# An antibody Fv against a Pseudomonas antibiotic biosynthesis monooxygenase

The starting design was an antibody Fv that the model could not seat on its target with any confidence. That target was an antibiotic biosynthesis monooxygenase from Pseudomonas, or possibly one domain of it. Every structure and outcome here was computed, and none was measured in an assay.

The target sequence: MTSFEEFRATSHELLKELDAATIKMMMLVSAKEVSGPFWEDAAQRHHDAVDAWHSFLNIPTDFAANSPLP

The starting design: VH: EVQLVESGGGLVQPGGSLRLSCAASGFTFSSYSMNWVRQAPGKGLEWVSWIRGSGITIYYADSVKGRFTISRDNAKNSLSLQMNSLRDEDTAVYYCARGGGRVRFGVMDVWGQGTTVTVSS VL: DIQMTQSPSSVSASVGDRVTITCRASQGAFGRLAWYQQKPGKAPKFLIYAYGNRASGVPSRFSGSGSGTDFTLTISSLQPEDFATYYCLQIYSKPYTFGGGTKVEIK

Co-folded model of the target and the binder:
Amino acid sequence: MTSFEEFRATSHELLKELDAATIKMMMLVSAKEVSGPFWEDAAQRHHDAVDAWHSFLNIPTDFAANSPLP
Amino acid sequence: EVQLVESGGGLVQPGGSLRLSCAASGFTFSSYSMNWVRQAPGKGLEWVSWIRGSGITIYYADSVKGRFTISRDNAKNSLSLQMNSLRDEDTAVYYCARGGGRVRFGVMDVWGQGTTVTVSS
Amino acid sequence: DIQMTQSPSSVSASVGDRVTITCRASQGAFGRLAWYQQKPGKAPKFLIYAYGNRASGVPSRFSGSGSGTDFTLTISSLQPEDFATYYCLQIYSKPYTFGGGTKVEIK
Repeated sequence: MTSFEEFRATSHELLKELDAATIKMMMLVSAKEVSGPFWEDAAQRHHDAVDAWHSFLNIPTDFAANSPLP
Repeated sequence: EVQLVESGGGLVQPGGSLRLSCAASGFTFSSYSMNWVRQAPGKGLEWVSWIRGSGITIYYADSVKGRFTISRDNAKNSLSLQMNSLRDEDTAVYYCARGGGRVRFGVMDVWGQGTTVTVSS
Repeated sequence: DIQMTQSPSSVSASVGDRVTITCRASQGAFGRLAWYQQKPGKAPKFLIYAYGNRASGVPSRFSGSGSGTDFTLTISSLQPEDFATYYCLQIYSKPYTFGGGTKVEIK
């Protein structure tokens, strides 16, 4: 079971990583570095962050156990 | 069709070095993260290292940091683990395992059959 | 680091029995958990990701569930080929960590 404090802290960390991954890709686009290993690493990082966030959103929590989820 | 084959295991003295290789086939190697996982005799599984498909981002278990180096050659579809300063507790079967692609990130869905490393005086 | 506490360490069971294996994470792993089956002398085999995403070819008698830090693998009717050691793995954060394993053996 997960406390609300852990839910909030984890949400924050996952969203920070998603933002950071997005910013990294935007910086590479601005530098016209949209191919090669650094671009591929940034794109893979972004996919990882999206998957982590999506998996997190689909988990029932004890603070939501007595309420309908969308 | 998807295959991973480890090689390079053997007997080595404490303080010695060994390089493991993993040959990958049947998939787009550069699109997948890769892992090394080891299992000491009679013991459970221990994750050792991870490398992103690009080869740029790397993580290690604390027990091997500074001694082991993971690398990949995406042109040759090969994964490597350079093991230096080997200790008795590094004795294990070493598996290479493919990380998930876009759908099951982090899941080790394909494993090799393992290569055995024995560190013995 | 996230520690995974897996229980029981072993279970004796008969063909047809319902077997339940649990893993508890020291902090939230939030569905980023996988289950593996390993037979003696063989590499681990991927079974289930998250709560019920079975690998191709894994029978429906294998199911997963969980909430927050507590995760369960259930074999609804044990078959002879299911006698093996089972591991959970959290893949939420590096370092990735396995549970200690559960050996399912013949009663």

H: and L: mark the binder's heavy and light chains, and residues without a prefix belong to the target. Numbering runs sequentially along each chain, without an antibody scheme. Each step made one swap in the working design, the best so far, and was judged against it.

## Heavy CDR3 at S55

We began with H:V103P, and predicted affinity rose. The Fv now took a definite position, with the backbone of H:P103 hydrogen-bonded to S55 on a target helix. Proline restricts the backbone, so it may have held the loop in a shape that suited this surface. The swap was carried forward.

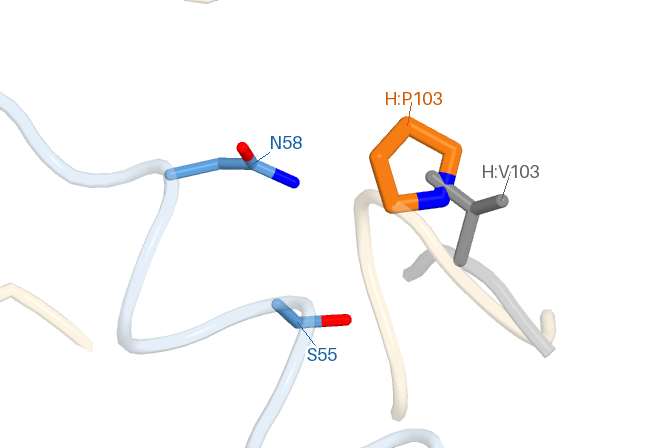
H:V103P near S55 and N58, with the old binder laid onto the new pose, the old side chain gray, the new one orange and target residues blue. Only one of the repeated predictions is pictured each time, with dashes for its possible hydrogen bonds; the description keeps to bonds found in a majority of the models.

## Light CDR1 and CDR2

Next came L:A29Y, which was predicted to boost binding. The alanine had made no consistent contact, and the tyrosine only grazed E6 and T10. Its neighbour L:F30, however, gained a backbone hydrogen bond to T10, so the ring may have helped by positioning light CDR1. L:Y29 joined the working design.

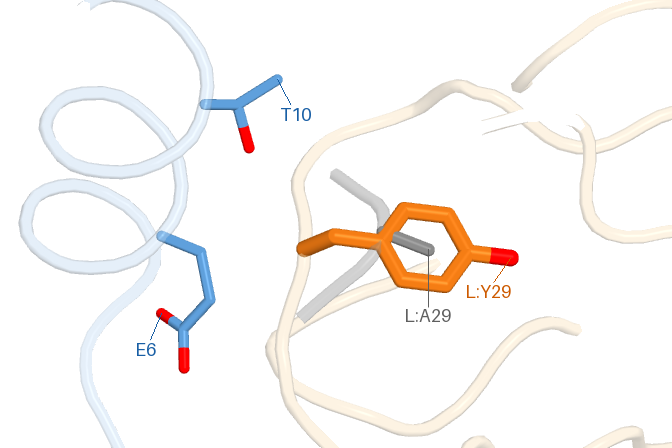
L:A29Y beside target residues E6 and T10.

At that neighbour, L:F30Y left predicted affinity about the same. The phenylalanine had nestled among E6, F7, F56, I59, T61 and F63, a largely hydrophobic patch. Tyrosine kept those contacts and the bond to T10, reached S3, and hydrogen-bonded to the backbone of P60. L:Y49 also gained a hydrogen bond to the backbone of S55. Perhaps the new bonds only repaid the cost of taking polar groups out of water. L:F30 stayed.

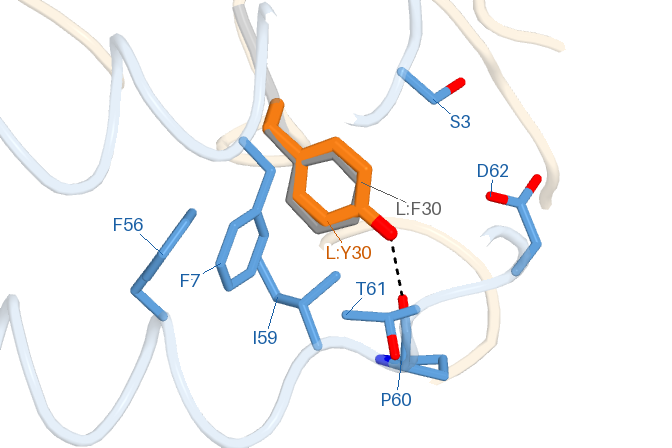
L:F30Y among S3, F7, F56, I59, P60, T61 and D62.

In light CDR2, L:A50L was inferior by the score. Leucine rested against I59, as alanine had, but L:Y49 lost its own contact with I59, L:R32 left L14, and H:R104 lost a backbone hydrogen bond to S55. The extra bulk probably nudged its surroundings apart, and the alanine was retained.

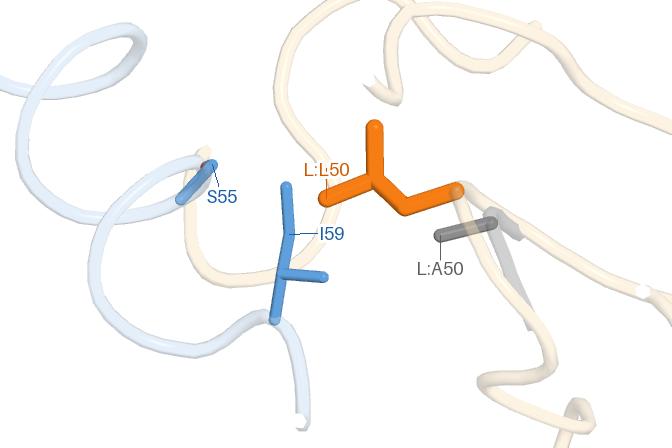
L:A50L with target residues S55 and I59.

## The heavy chain at D51 and D41

H:R102E, in heavy CDR3, made predicted affinity fall steeply. The arginine had formed a salt bridge with D51 and lain against both D51 and H54. Glutamate still touched D51 and kept a backbone hydrogen bond to it, but lost H54 and brought two negative charges together. Trading attraction for repulsion was the likely cause, and a new contact between L:F30 and T10 did not make up for it. The swap was dropped.

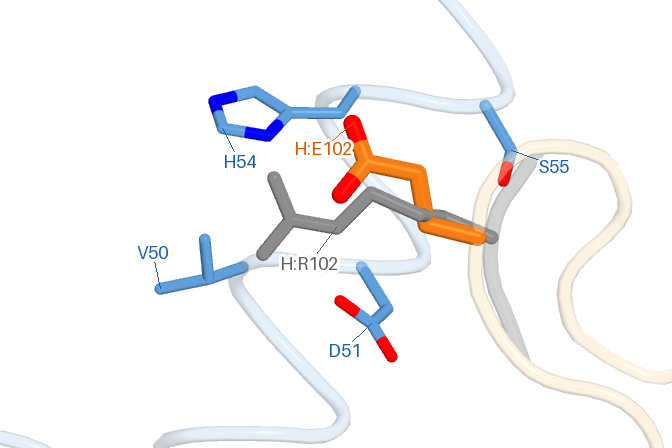
H:R102E near V50, D51, H54 and S55.

With H:T57V, in heavy CDR2, the design was far less likely to bind, by the model. Threonine had hydrogen-bonded to D41 through both its backbone and its side chain, whereas the variant could not be placed reliably. Valine has nearly the same shape but no hydroxyl, which suggested that the side-chain bond mattered greatly. H:T57 remained.

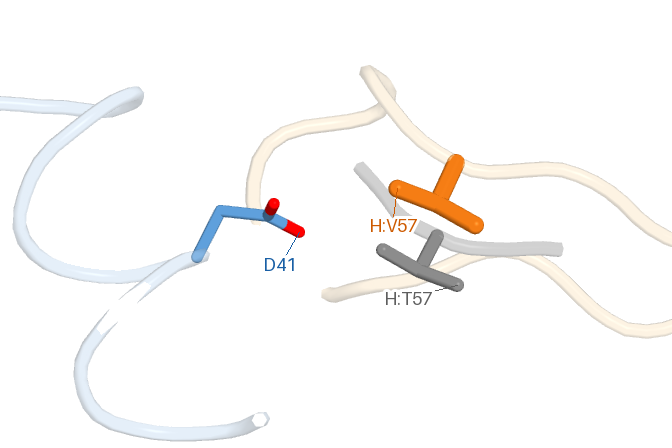
H:T57V beside target residue D41.

## Light CDR3 at T10 and E13

L:Y92F came out about level by the score. Both rings lay against T10 and E13, so this hydroxyl appeared dispensable. Elsewhere, L:F30 gained packing against T10 and lost it against F63. The working design kept its tyrosine.

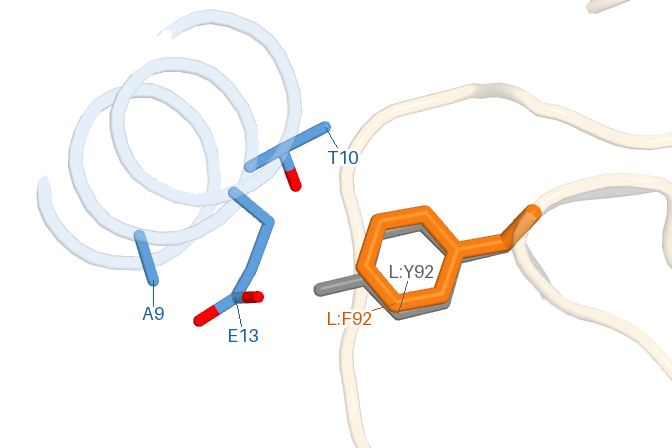
L:Y92F with A9, T10 and E13.

## Heavy CDR2 at Q44 and D48

The H:G53H variant was expected to be a much weaker binder. Glycine had made a backbone hydrogen bond to Q44, and with histidine there was no dependable binding arrangement. A ring may not have fitted so near the helix, or the loop may have needed backbone angles that glycine adopts most easily. The swap was set aside.

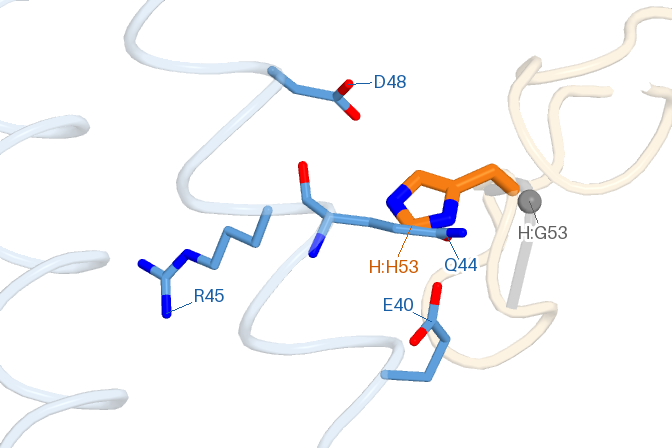
H:G53H, with the variant laid onto the earlier design's pose, near E40, Q44, R45 and D48.

H:W50R was predicted to diminish binding sharply. The tryptophan had only brushed D48, yet with arginine the position of the whole Fv became uncertain, despite the prospect of pairing with that acid. So faint a contact did not explain the result, though the large ring may have supported the surrounding loops. It stayed in place.

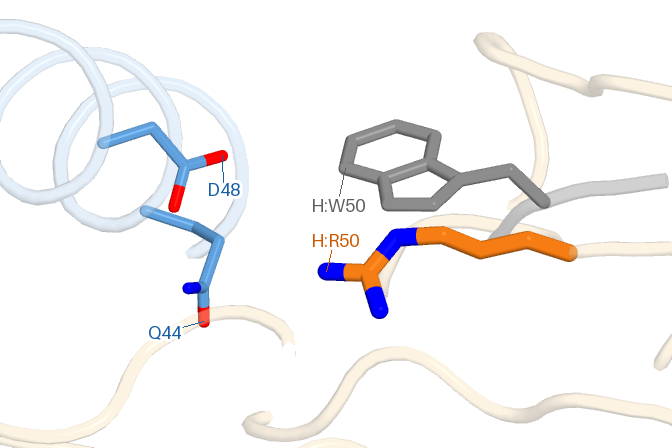
H:W50R near target residues Q44 and D48.

## Light CDR1 at E6 and T10

The next step, L:Y29L, proved far inferior by the score. Tyrosine's light touch on E6 and T10 gave way to a complex the model could not settle. Alanine and leucine had now both trailed tyrosine, hinting that its ring or hydroxyl offered something an aliphatic side chain could not. The sparse contacts did not reveal what. L:Y29 was kept.

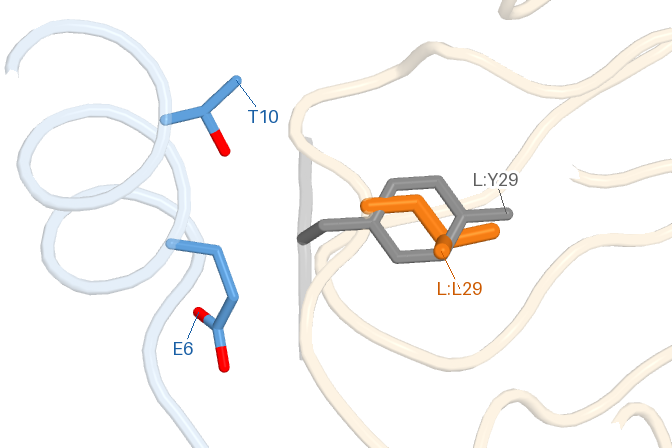
L:Y29L beside E6 and T10, with the variant laid onto the earlier design's pose.

## Heavy CDR3 and light CDR1 around S55 and F56

H:R104F made the design more likely to bind, by the model. Arginine had formed a backbone hydrogen bond to S55, while phenylalanine merely skimmed that residue, so direct contacts did not account for the gain. An effect on the loop's own packing was one possibility. H:F104 entered the working design.

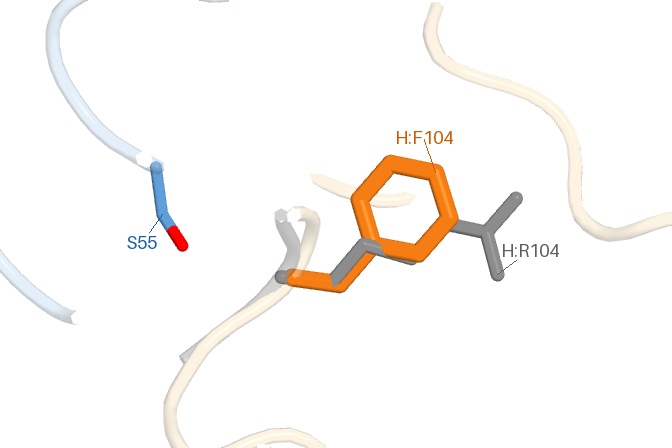
H:R104F beside target residue S55.

One position along, predicted affinity fell with H:F105T. The phenylalanine had spread across D48, D51 and A52, with a backbone hydrogen bond to S55. Threonine reached only D51, though it added a hydrogen bond there. The Fv shifted: H:R52 came against D41, but H:R102 left H54, H:P103 lost its bond to S55, and L:F30 left E6. The broad ring seemed to have steadied the Fv on the helix, and it was retained.

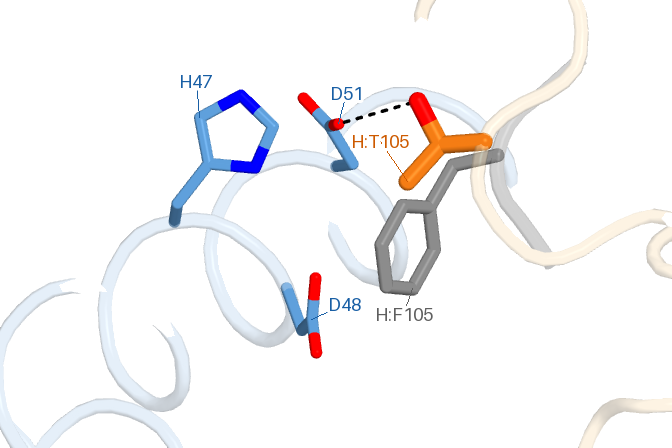
H:F105T near H47, D48 and D51, with the old binder laid onto the new pose.

L:F30Y was then tried with H:F104 present, and this time it was inferior by the score. Tyrosine again bonded to the backbone of P60 and kept most of phenylalanine's contacts, but it exchanged packing on T61 for packing on T10. That small change offered no firm explanation. In neither background had the added hydroxyl brought a benefit, and L:F30 stayed.

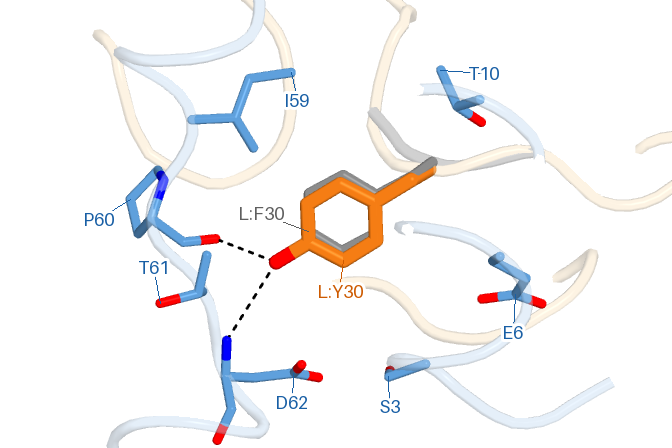
L:F30Y among S3, E6, T10, I59, P60, T61 and D62.

H:F105V gave what was expected to be a far weaker binder. Of the ring's partners, valine kept only D51. Elsewhere, H:R102 lost H54, L:F30 lost E6, and L:R32 lost L14. Hydrophobicity alone was apparently not enough, and the similarly sized threonine may have suffered less because it could hydrogen-bond to D51. The swap was not kept.

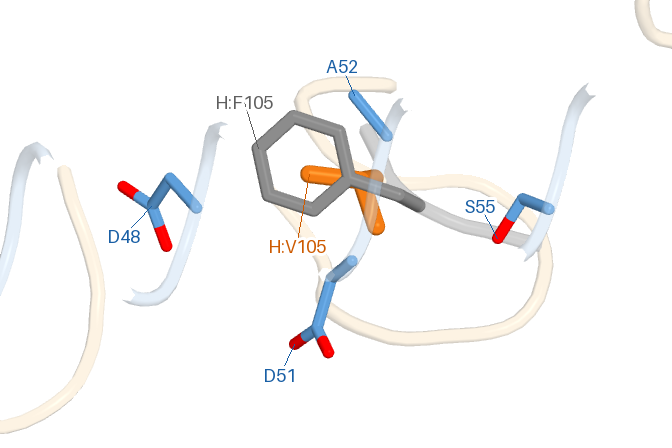
H:F105V with D48, D51, A52 and S55.

## The heavy CDR2 backbone at Q44

With H:G53L, predicted affinity fell a long way. Glycine had bonded to Q44 through its backbone, but the leucine variant found no trustworthy placement. A polar ring and a hydrophobic branch had fared alike here, pointing to limited room or backbone geometry. The glycine remained.

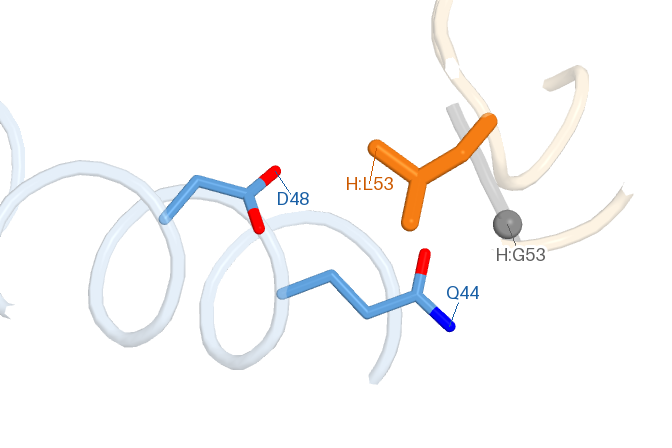
H:G53L near target residues Q44 and D48.

## The whole interface

The best design overall carried H:V103P + H:R104F + L:A29Y. It was far superior to the start by the score, and its interface was predicted with moderate confidence.

Its sequence: VH: EVQLVESGGGLVQPGGSLRLSCAASGFTFSSYSMNWVRQAPGKGLEWVSWIRGSGITIYYADSVKGRFTISRDNAKNSLSLQMNSLRDEDTAVYYCARGGGRPFFGVMDVWGQGTTVTVSS VL: DIQMTQSPSSVSASVGDRVTITCRASQGYFGRLAWYQQKPGKAPKFLIYAYGNRASGVPSRFSGSGSGTDFTLTISSLQPEDFATYYCLQIYSKPYTFGGGTKVEIK

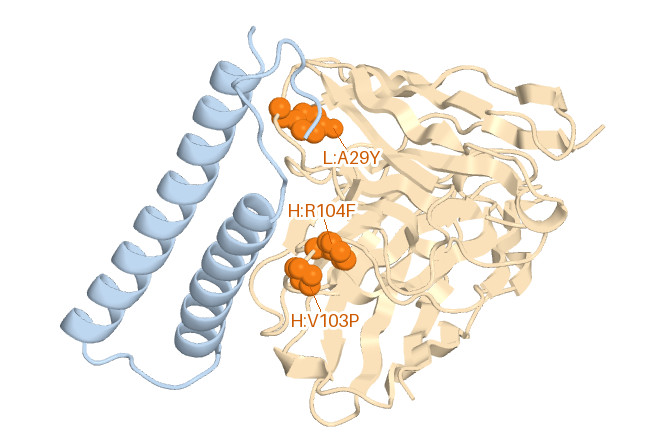
The final complex, with the target pale blue, the binder pale orange and the side chains that differ from the start as orange spheres.

So what did this target want? Along its acidic helical face, the predictions favored positive charges and hydrogen-bond donors. H:R102 paired with D51 and H:T57 bonded to D41. H:R52 bridged to D41 and D48, and H:S54 also bonded to D41, although neither was varied. In heavy CDR3, the favored run was H:P103, H:F104 and H:F105, with the last ring covering the helix.

On the light chain, the predictions favored L:F30 in the hydrophobic patch around F7, F56 and I59, with L:Y29 beside it and the small L:A50 against I59. Either tyrosine or phenylalanine served at L:92.

They disfavored a negative charge facing D51, added bulk at H:G53 or L:A50, loss of the H:T57 hydroxyl, and the nonaromatic replacements tried for H:F105, H:W50 and L:Y29. Those last two hardly met the target, so sparse contact was a poor guide to which residues could safely be swapped.